# Side-chain changes in a minibinder against a bacterial STAS domain protein

The target was a bacterial STAS domain-containing protein, and its binding site was a largely helical surface with adjoining loops. The structures and effects described here are a structural model's predictions, plausible but never verified by measurement.

Target sequence: MTRSASNPLQLPKELTYRQGRDCLLRLRPLVTGHADAQVVLDASAVKVFDSAALAVLLACRRAAQEVGKQLIVEGLPKGLQSMAVLYGVDGLLMPAPVPDAAATAQQG

Starting binder, 92 residues: NVYGPDLDYSIYAFLGISKEERSERMNSLIEEFREKIKNKKPEKISKGVYKLSAIIDTELEGEKLRLEFTLYFSIENGEISGFLVVNPVPPN

At the start, the binder's first helix lay against target Leu54, Ala55, Leu58 and Tyr87, while its second helix and two strands gathered around target Leu86. Its fourth strand hydrogen-bonded to target Ser51 and touched target Tyr17, Asp50 and Met83. All changes below were in the binder.

1. The first design changed Thr58 to His and Leu60 to Trp, both in strand 2. Thr58 had no consistent target contact, while Leu60 rested on target Ser82, Val85 and Leu86. Incorporating the pair was predicted to reduce affinity, so the starting binder remained the working design. No reliable binding arrangement emerged, possibly because tryptophan was too bulky for the leucine's space.

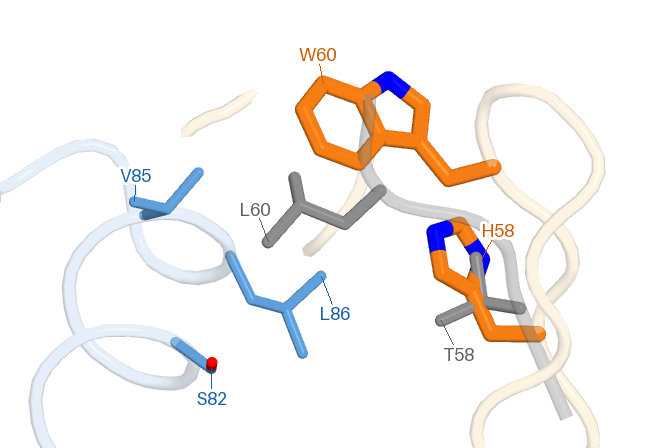
Leu60 to Trp and Thr58 to His, with old side chains gray, new ones orange, and target Ser82, Val85 and Leu86 blue. The close-ups each come from a single predicted structure, whose polar contacts are dashed; the text follows the consensus of the predictions, so the two can differ.

2. Glu21, a loop residue with no regular target partner, was changed to Met. With this change introduced, predicted affinity rose, and this became the working design. Met21 grazed target Tyr87 and Leu92. Binder Leu65 gained contact with target Ser82, while binder Leu15 and Leu60 lost target Leu58 and Leu86, respectively. An uncharged side chain may have suited these hydrophobic surroundings better than a carboxylate.

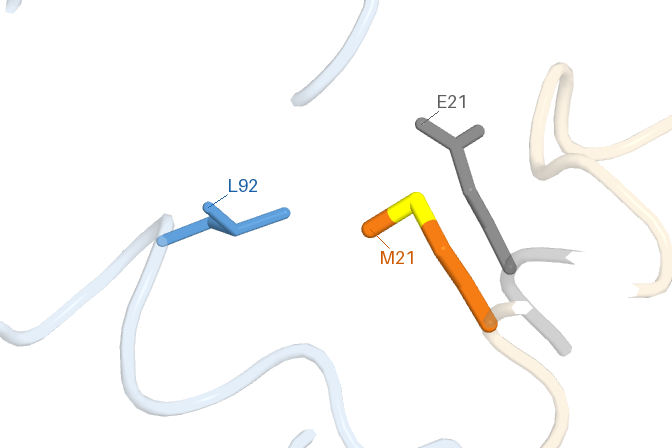
Glu21 to Met, beside target Leu92.

3. This design changed Leu60 to Gln and, in strand 3, Tyr72 to Gln. Leu60 had touched target Ser82 and Val85, and Tyr72 had lain against target Tyr17. The binder likely ranked far below the working design. Gln60 hydrogen-bonded to the backbone of target Ser82 and Leu86 and contacted target Val85 and Leu86, but Gln72 scarcely reached target Tyr17. The new bonds apparently did not repay the loss of nonpolar and aromatic packing.

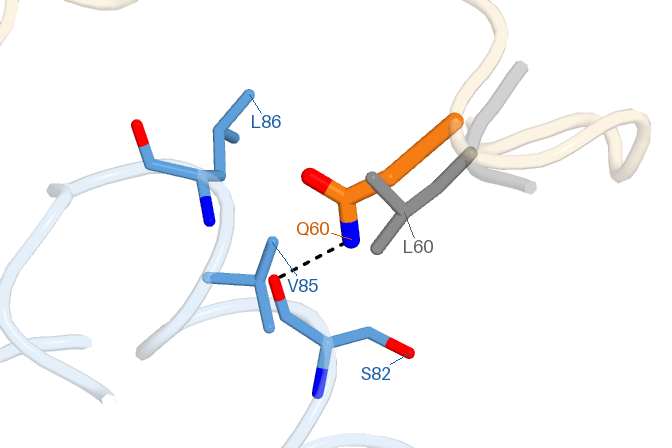
Leu60 to Gln, with target Ser82, Val85 and Leu86.

4. Leu65 to Phe in strand 3 was paired with Phe83 to Thr in strand 4. Leu65 had contacted target Ser82 and Leu86, and Phe83 target Tyr17. The changes were predicted to weaken binding. Phe65 kept only target Ser82, and Thr83 made no lasting contact. Either lost hydrophobic contact could have been responsible.

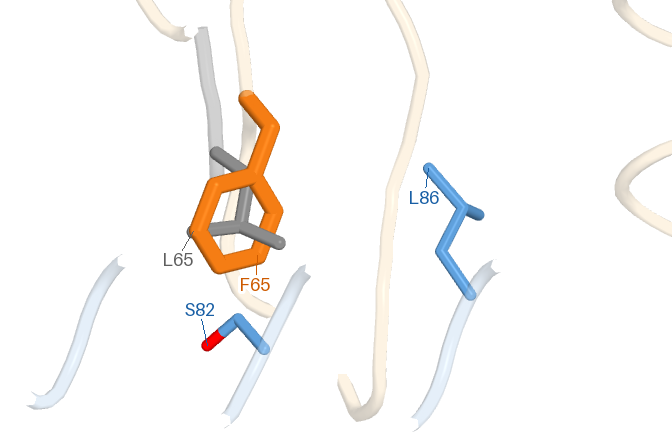
Leu65 to Phe, with target Ser82 and Leu86.

5. Phe14 to Ile in helix 1 accompanied Leu60 to Thr. Phe14 had rested on target Ala52, and Leu60 on target Ser82 and Val85. With both introduced, modelled affinity fell. Ile14 only brushed target Ala55, and Thr60 skimmed target Ser82, Val85 and Leu86, suggesting that the smaller, beta-branched side chains lacked the reach to pack closely.

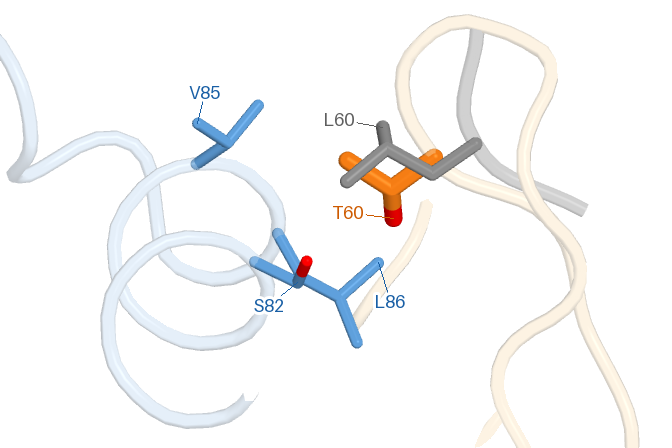
Leu60 to Thr, with target Ser82, Val85 and Leu86.

6. Strand 4 received Ser81 to Thr and Pro88 to Met. Ser81 had no stable target contact, whereas Pro88 touched target Phe49 and Met83. The binder likely ranked above the working design, and both changes were carried forward. Thr81 stayed off the target, and Met88 lay against target Gly79 and Met83. Flexible methionine may have filled the space beside the glycine, although neither change was tested alone.

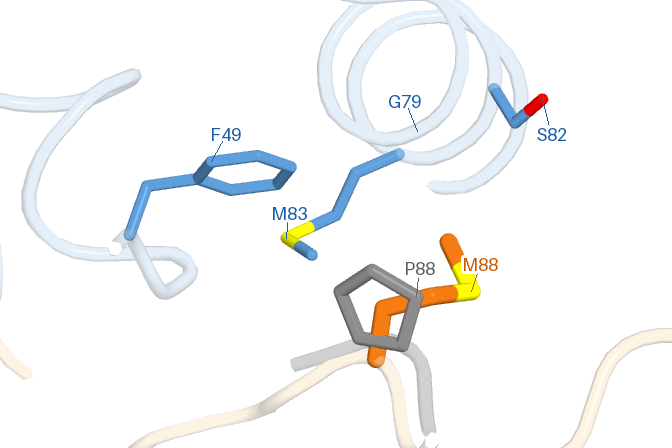
Pro88 to Met, with target Phe49, Gly79, Ser82 and Met83.

7. Strand 3 received Leu67 to Phe and Tyr72 to Ala. Leu67 had contacted target Leu86, and Tyr72 had both packed against and hydrogen-bonded to target Tyr17. Incorporating these changes lowered the computed affinity. Phe67 reached target Met83 as well as Leu86, but binder Met88 lost target Met83, and Ala72 no longer met target Tyr17. Removal of the tyrosine ring or crowding by Phe67 could explain the decline.

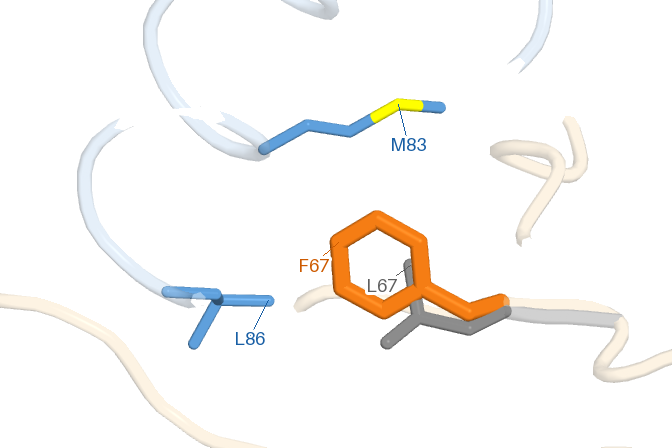
Leu67 to Phe, with target Met83 and Leu86.

8. This design combined Ser23 to Asp with Phe83 to Ile. From its loop, Ser23 had hydrogen-bonded to the backbone of target Leu86 and Tyr87, while Phe83 lay on target Tyr17. Predicted affinity dropped. Asp23 lost those bonds and only skirted target Leu86, Tyr87 and Gly88, and Ile83 had no persistent contact. Both losses plausibly mattered: a carboxylate cannot donate a hydrogen bond as serine's hydroxyl can, and isoleucine lacks a flat ring.

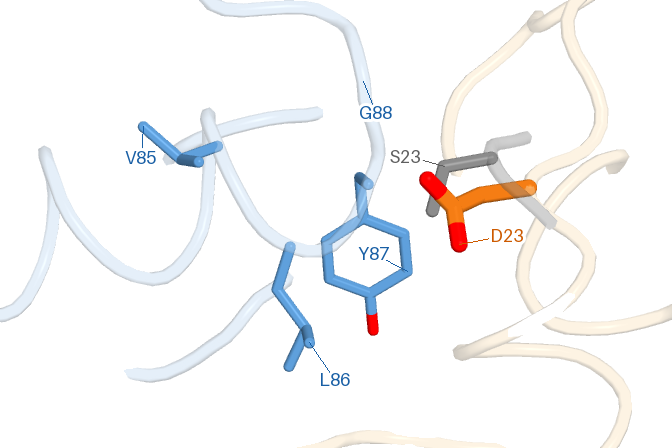
Ser23 to Asp, with target Val85, Leu86, Tyr87 and Gly88.

9. Tyr12 to Phe in helix 1 came with Arg25 to Leu in helix 2. The original residues had touched target Tyr87 and Leu86, respectively. The design was predicted to rank far below the working design. Phe12 lost its contact, Leu25 retained target Leu86, and binder Asn87 parted from target Asp50. These modest differences did not readily explain so large a decline.

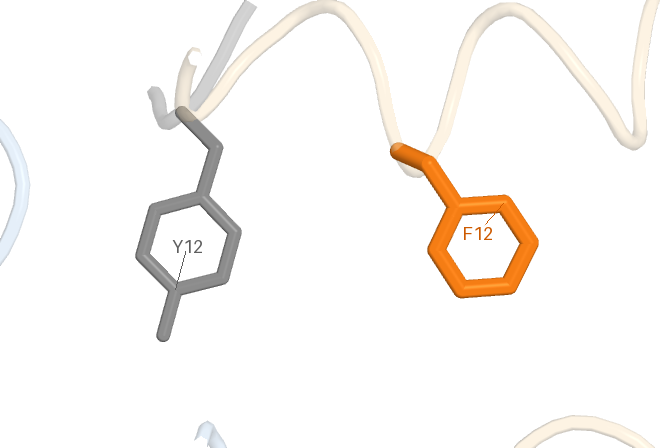
Tyr12 to Phe, with the earlier binder overlaid on the new pose.

10. The next changes were Leu65 to Val and Phe83 to Leu, at positions that had contacted target Leu86 and Tyr17, respectively. Together they were expected to reduce affinity. Val65 made no consistent contact, and Leu83 hardly met target Tyr17. Both side chains remained hydrophobic but were probably too small to reach their partners well.

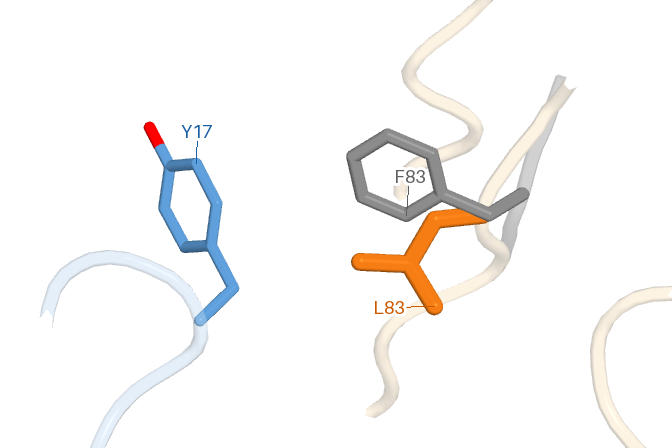
Phe83 to Leu, beside target Tyr17.

11. The loop after helix 1 received Ile17 to Pro and Arg22 to Glu. Ile17 had rested on target Leu58, and Arg22 had grazed target Tyr87. With these changes, predicted affinity held roughly steady, and the working design was retained. The binder shifted: Pro17 lost contact, Glu22 still grazed target Tyr87, and binder Gly16 lost its backbone hydrogen bond to target Arg62. Binder Met21 moved onto target Leu58, perhaps compensating.

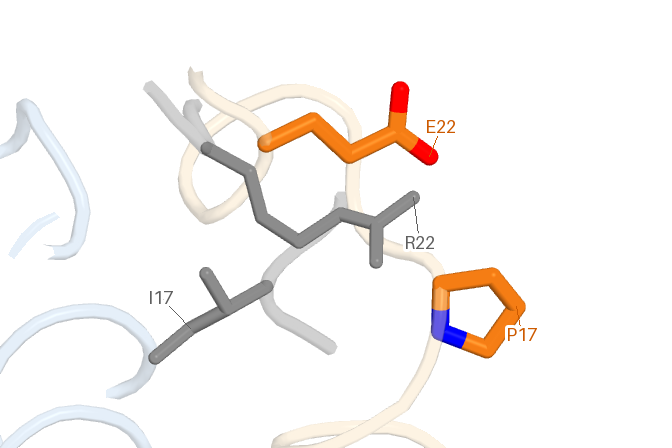
Ile17 to Pro and Arg22 to Glu, with the earlier binder overlaid on the new pose.

12. Phe14 to Trp was combined with Met21 to Ile. In the working design, Phe14 had no stable contact and Met21 lay against target Leu92. The binder likely ranked alongside the working design and was not adopted. Trp14 covered target Ala52 and Ala55, whereas Ile21 only brushed target Gly88. A gain at one position may have offset a loss at the other.

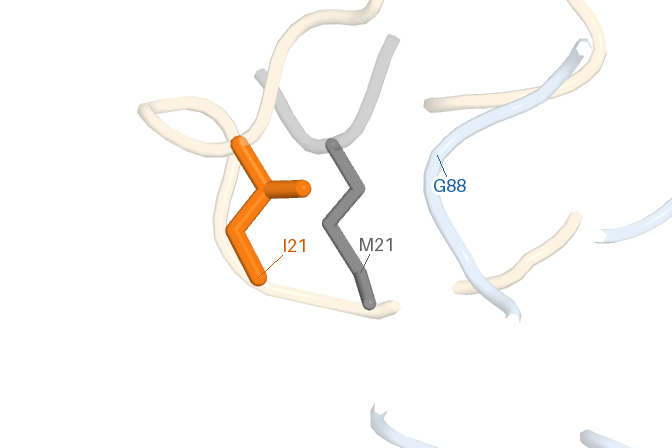
Met21 to Ile near target Gly88, with the earlier binder overlaid on the new pose.

13. Met26 to Glu altered a helix 2 residue that sat against target Leu86 and Tyr87. This single change was predicted to reduce affinity sharply. Glu26 kept only target Tyr87, and binder Ser23 lost its hydrogen bond to target Leu86, although binder Leu29 gained contact with that leucine. The likely cost was placing a charge against a hydrophobic surface, where it would shed water without gaining a compensating partner.

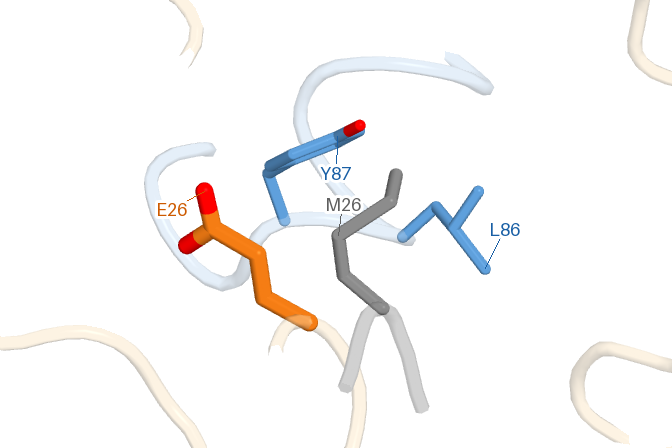
Met26 to Glu, with target Leu86 and Tyr87.

14. This design changed Tyr12 to Lys and, in strand 2, Val49 to Lys. Tyr12 had touched target Tyr87, while Val49 had no regular target partner. With both introduced, computed affinity rose, and this became the working design. Neither lysine contacted the target consistently, so the contacts did not explain the gain. The ring at position 12 appeared dispensable, which cast suspicion on Arg25 to Leu in design 9.

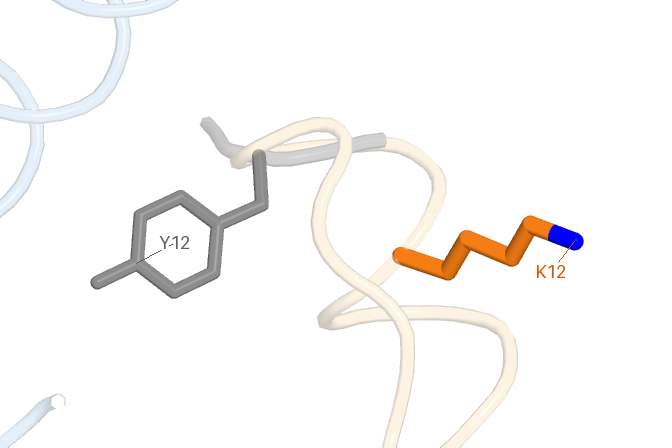
Tyr12 to Lys, with the earlier binder overlaid on the new pose.

15. Leu15 to Trp in helix 1 was paired with Met26 to Glu. Leu15 had nestled among target Leu54, Ala55, Leu58 and Tyr87, its backbone hydrogen-bonded to target Arg62, and Met26 had touched target Leu86 and Tyr87. The binder likely ranked far below the working design. It could not be placed on the target with confidence. Glu26 had already been damaging alone, so the tryptophan's share was uncertain.

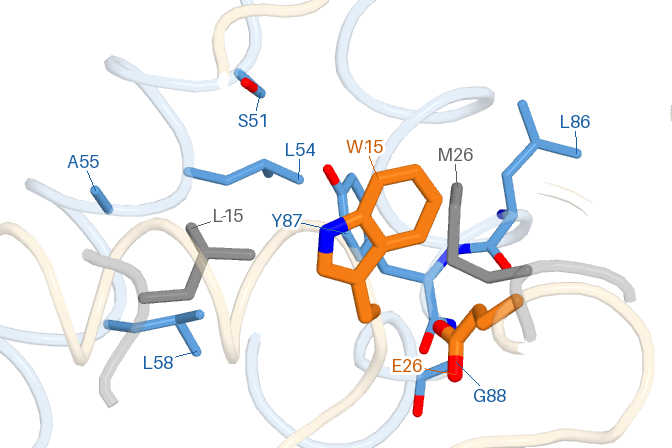
Leu15 to Trp and Met26 to Glu overlaid on the earlier pose, with target residues including Leu54, Ala55, Leu58, Leu86 and Tyr87.

16. Ile80 to Val shortened a strand 4 residue that had no lasting target contact. The change was predicted to leave affinity about the same and was not kept. Val80 also stayed off the target, and removing one carbon there presumably disturbed little.

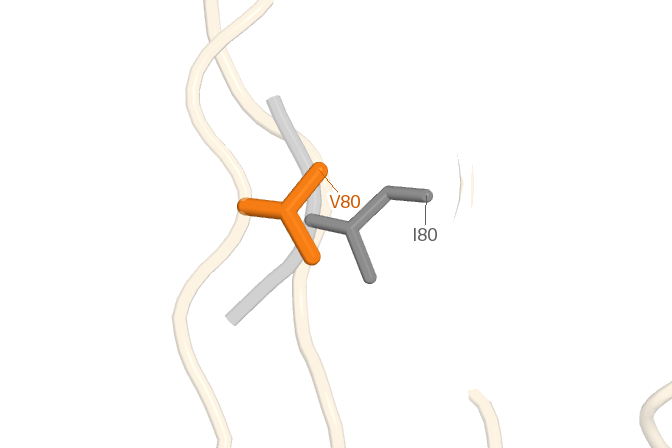
Ile80 to Val, with no target residue close enough to show.

17. Phe83 to Met replaced a ring that lay on target Tyr17. With this change alone, modelled affinity fell. The methionine still contacted target Tyr17, while binder Leu15 lost target Leu54. A flexible chain was probably a poorer partner for tyrosine than an aromatic ring, consistent with the designs carrying Thr, Ile or Leu here.

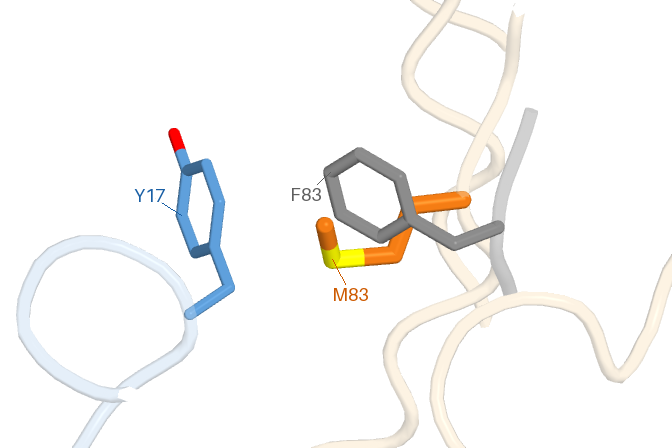
Phe83 to Met, beside target Tyr17.

18. Leu15 to Trp was combined with Val85 to Met in strand 4. Leu15 had contacted target Leu54, Ala55, Leu58, Arg62 and Tyr87, and binder Val85 had rested on target Tyr17 and Asp50. The binder likely ranked below the working design. Trp15 lay against target Gly20, Ala52 and Ala55, leaving target Leu58 and Tyr87 to binder Ile17. Met85 kept the valine's partners and added target Ala52, but binder Tyr72 lost its hydrogen bond to target Tyr17. Tryptophan seemed too large for the leucine's niche, though either change may have contributed.

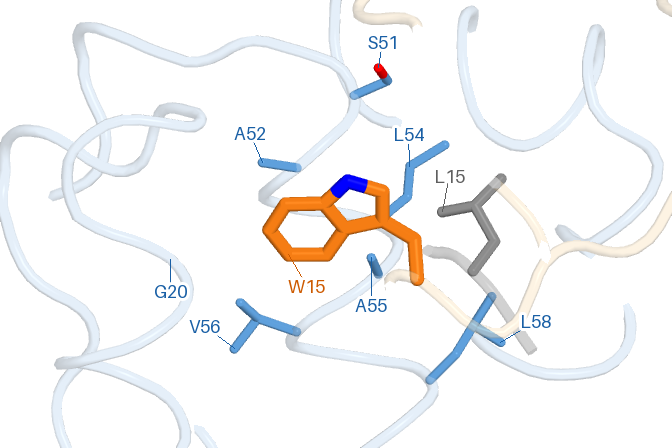
Leu15 to Trp, with target residues including Gly20, Ala52, Leu54, Ala55 and Leu58.

Design 14 was the best overall and was predicted to bind far better than the starting binder. It carried Tyr12 to Lys, Glu21 to Met, Val49 to Lys, Ser81 to Thr and Pro88 to Met.

Final sequence: NVYGPDLDYSIKAFLGISKEMRSERMNSLIEEFREKIKNKKPEKISKGKYKLSAIIDTELEGEKLRLEFTLYFSIENGEITGFLVVNMVPPN

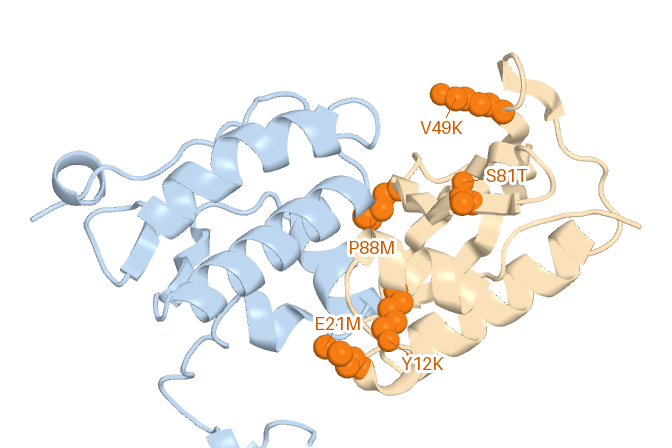
The final complex, with the target pale blue, the binder pale orange and side chains that differ from the start as orange spheres.

Overall, the predictions favored medium-sized hydrophobic side chains against the target's helices. Binder Leu15 fitted among target Leu54, Ala55, Leu58 and Tyr87, and binder Met26, Leu60, Leu65 and Leu67 surrounded target Leu86. Methionine was preferred to glutamate at binder position 21, and binder Met88, adopted as half of a pair, covered target Gly79 and Met83. At target Tyr17, the predictions favored aromatic partners, most clearly binder Phe83 and probably Tyr72.

Polar contacts in the best model joined binder Ser23 to the backbone of target Leu86 and Tyr87, the backbones of binder Val86 and Leu15 to target Ser51 and Arg62, respectively, and binder Glu63 to target Lys78 through a salt bridge. The predictions argued most directly against glutamate at binder position 26 and loss of the ring at 83. Less certainly, because the evidence came from paired changes, they disfavored tryptophan at 15, aspartate at 23, leucine at 25, and larger, smaller or polar substitutes among the binder leucines surrounding target Leu86.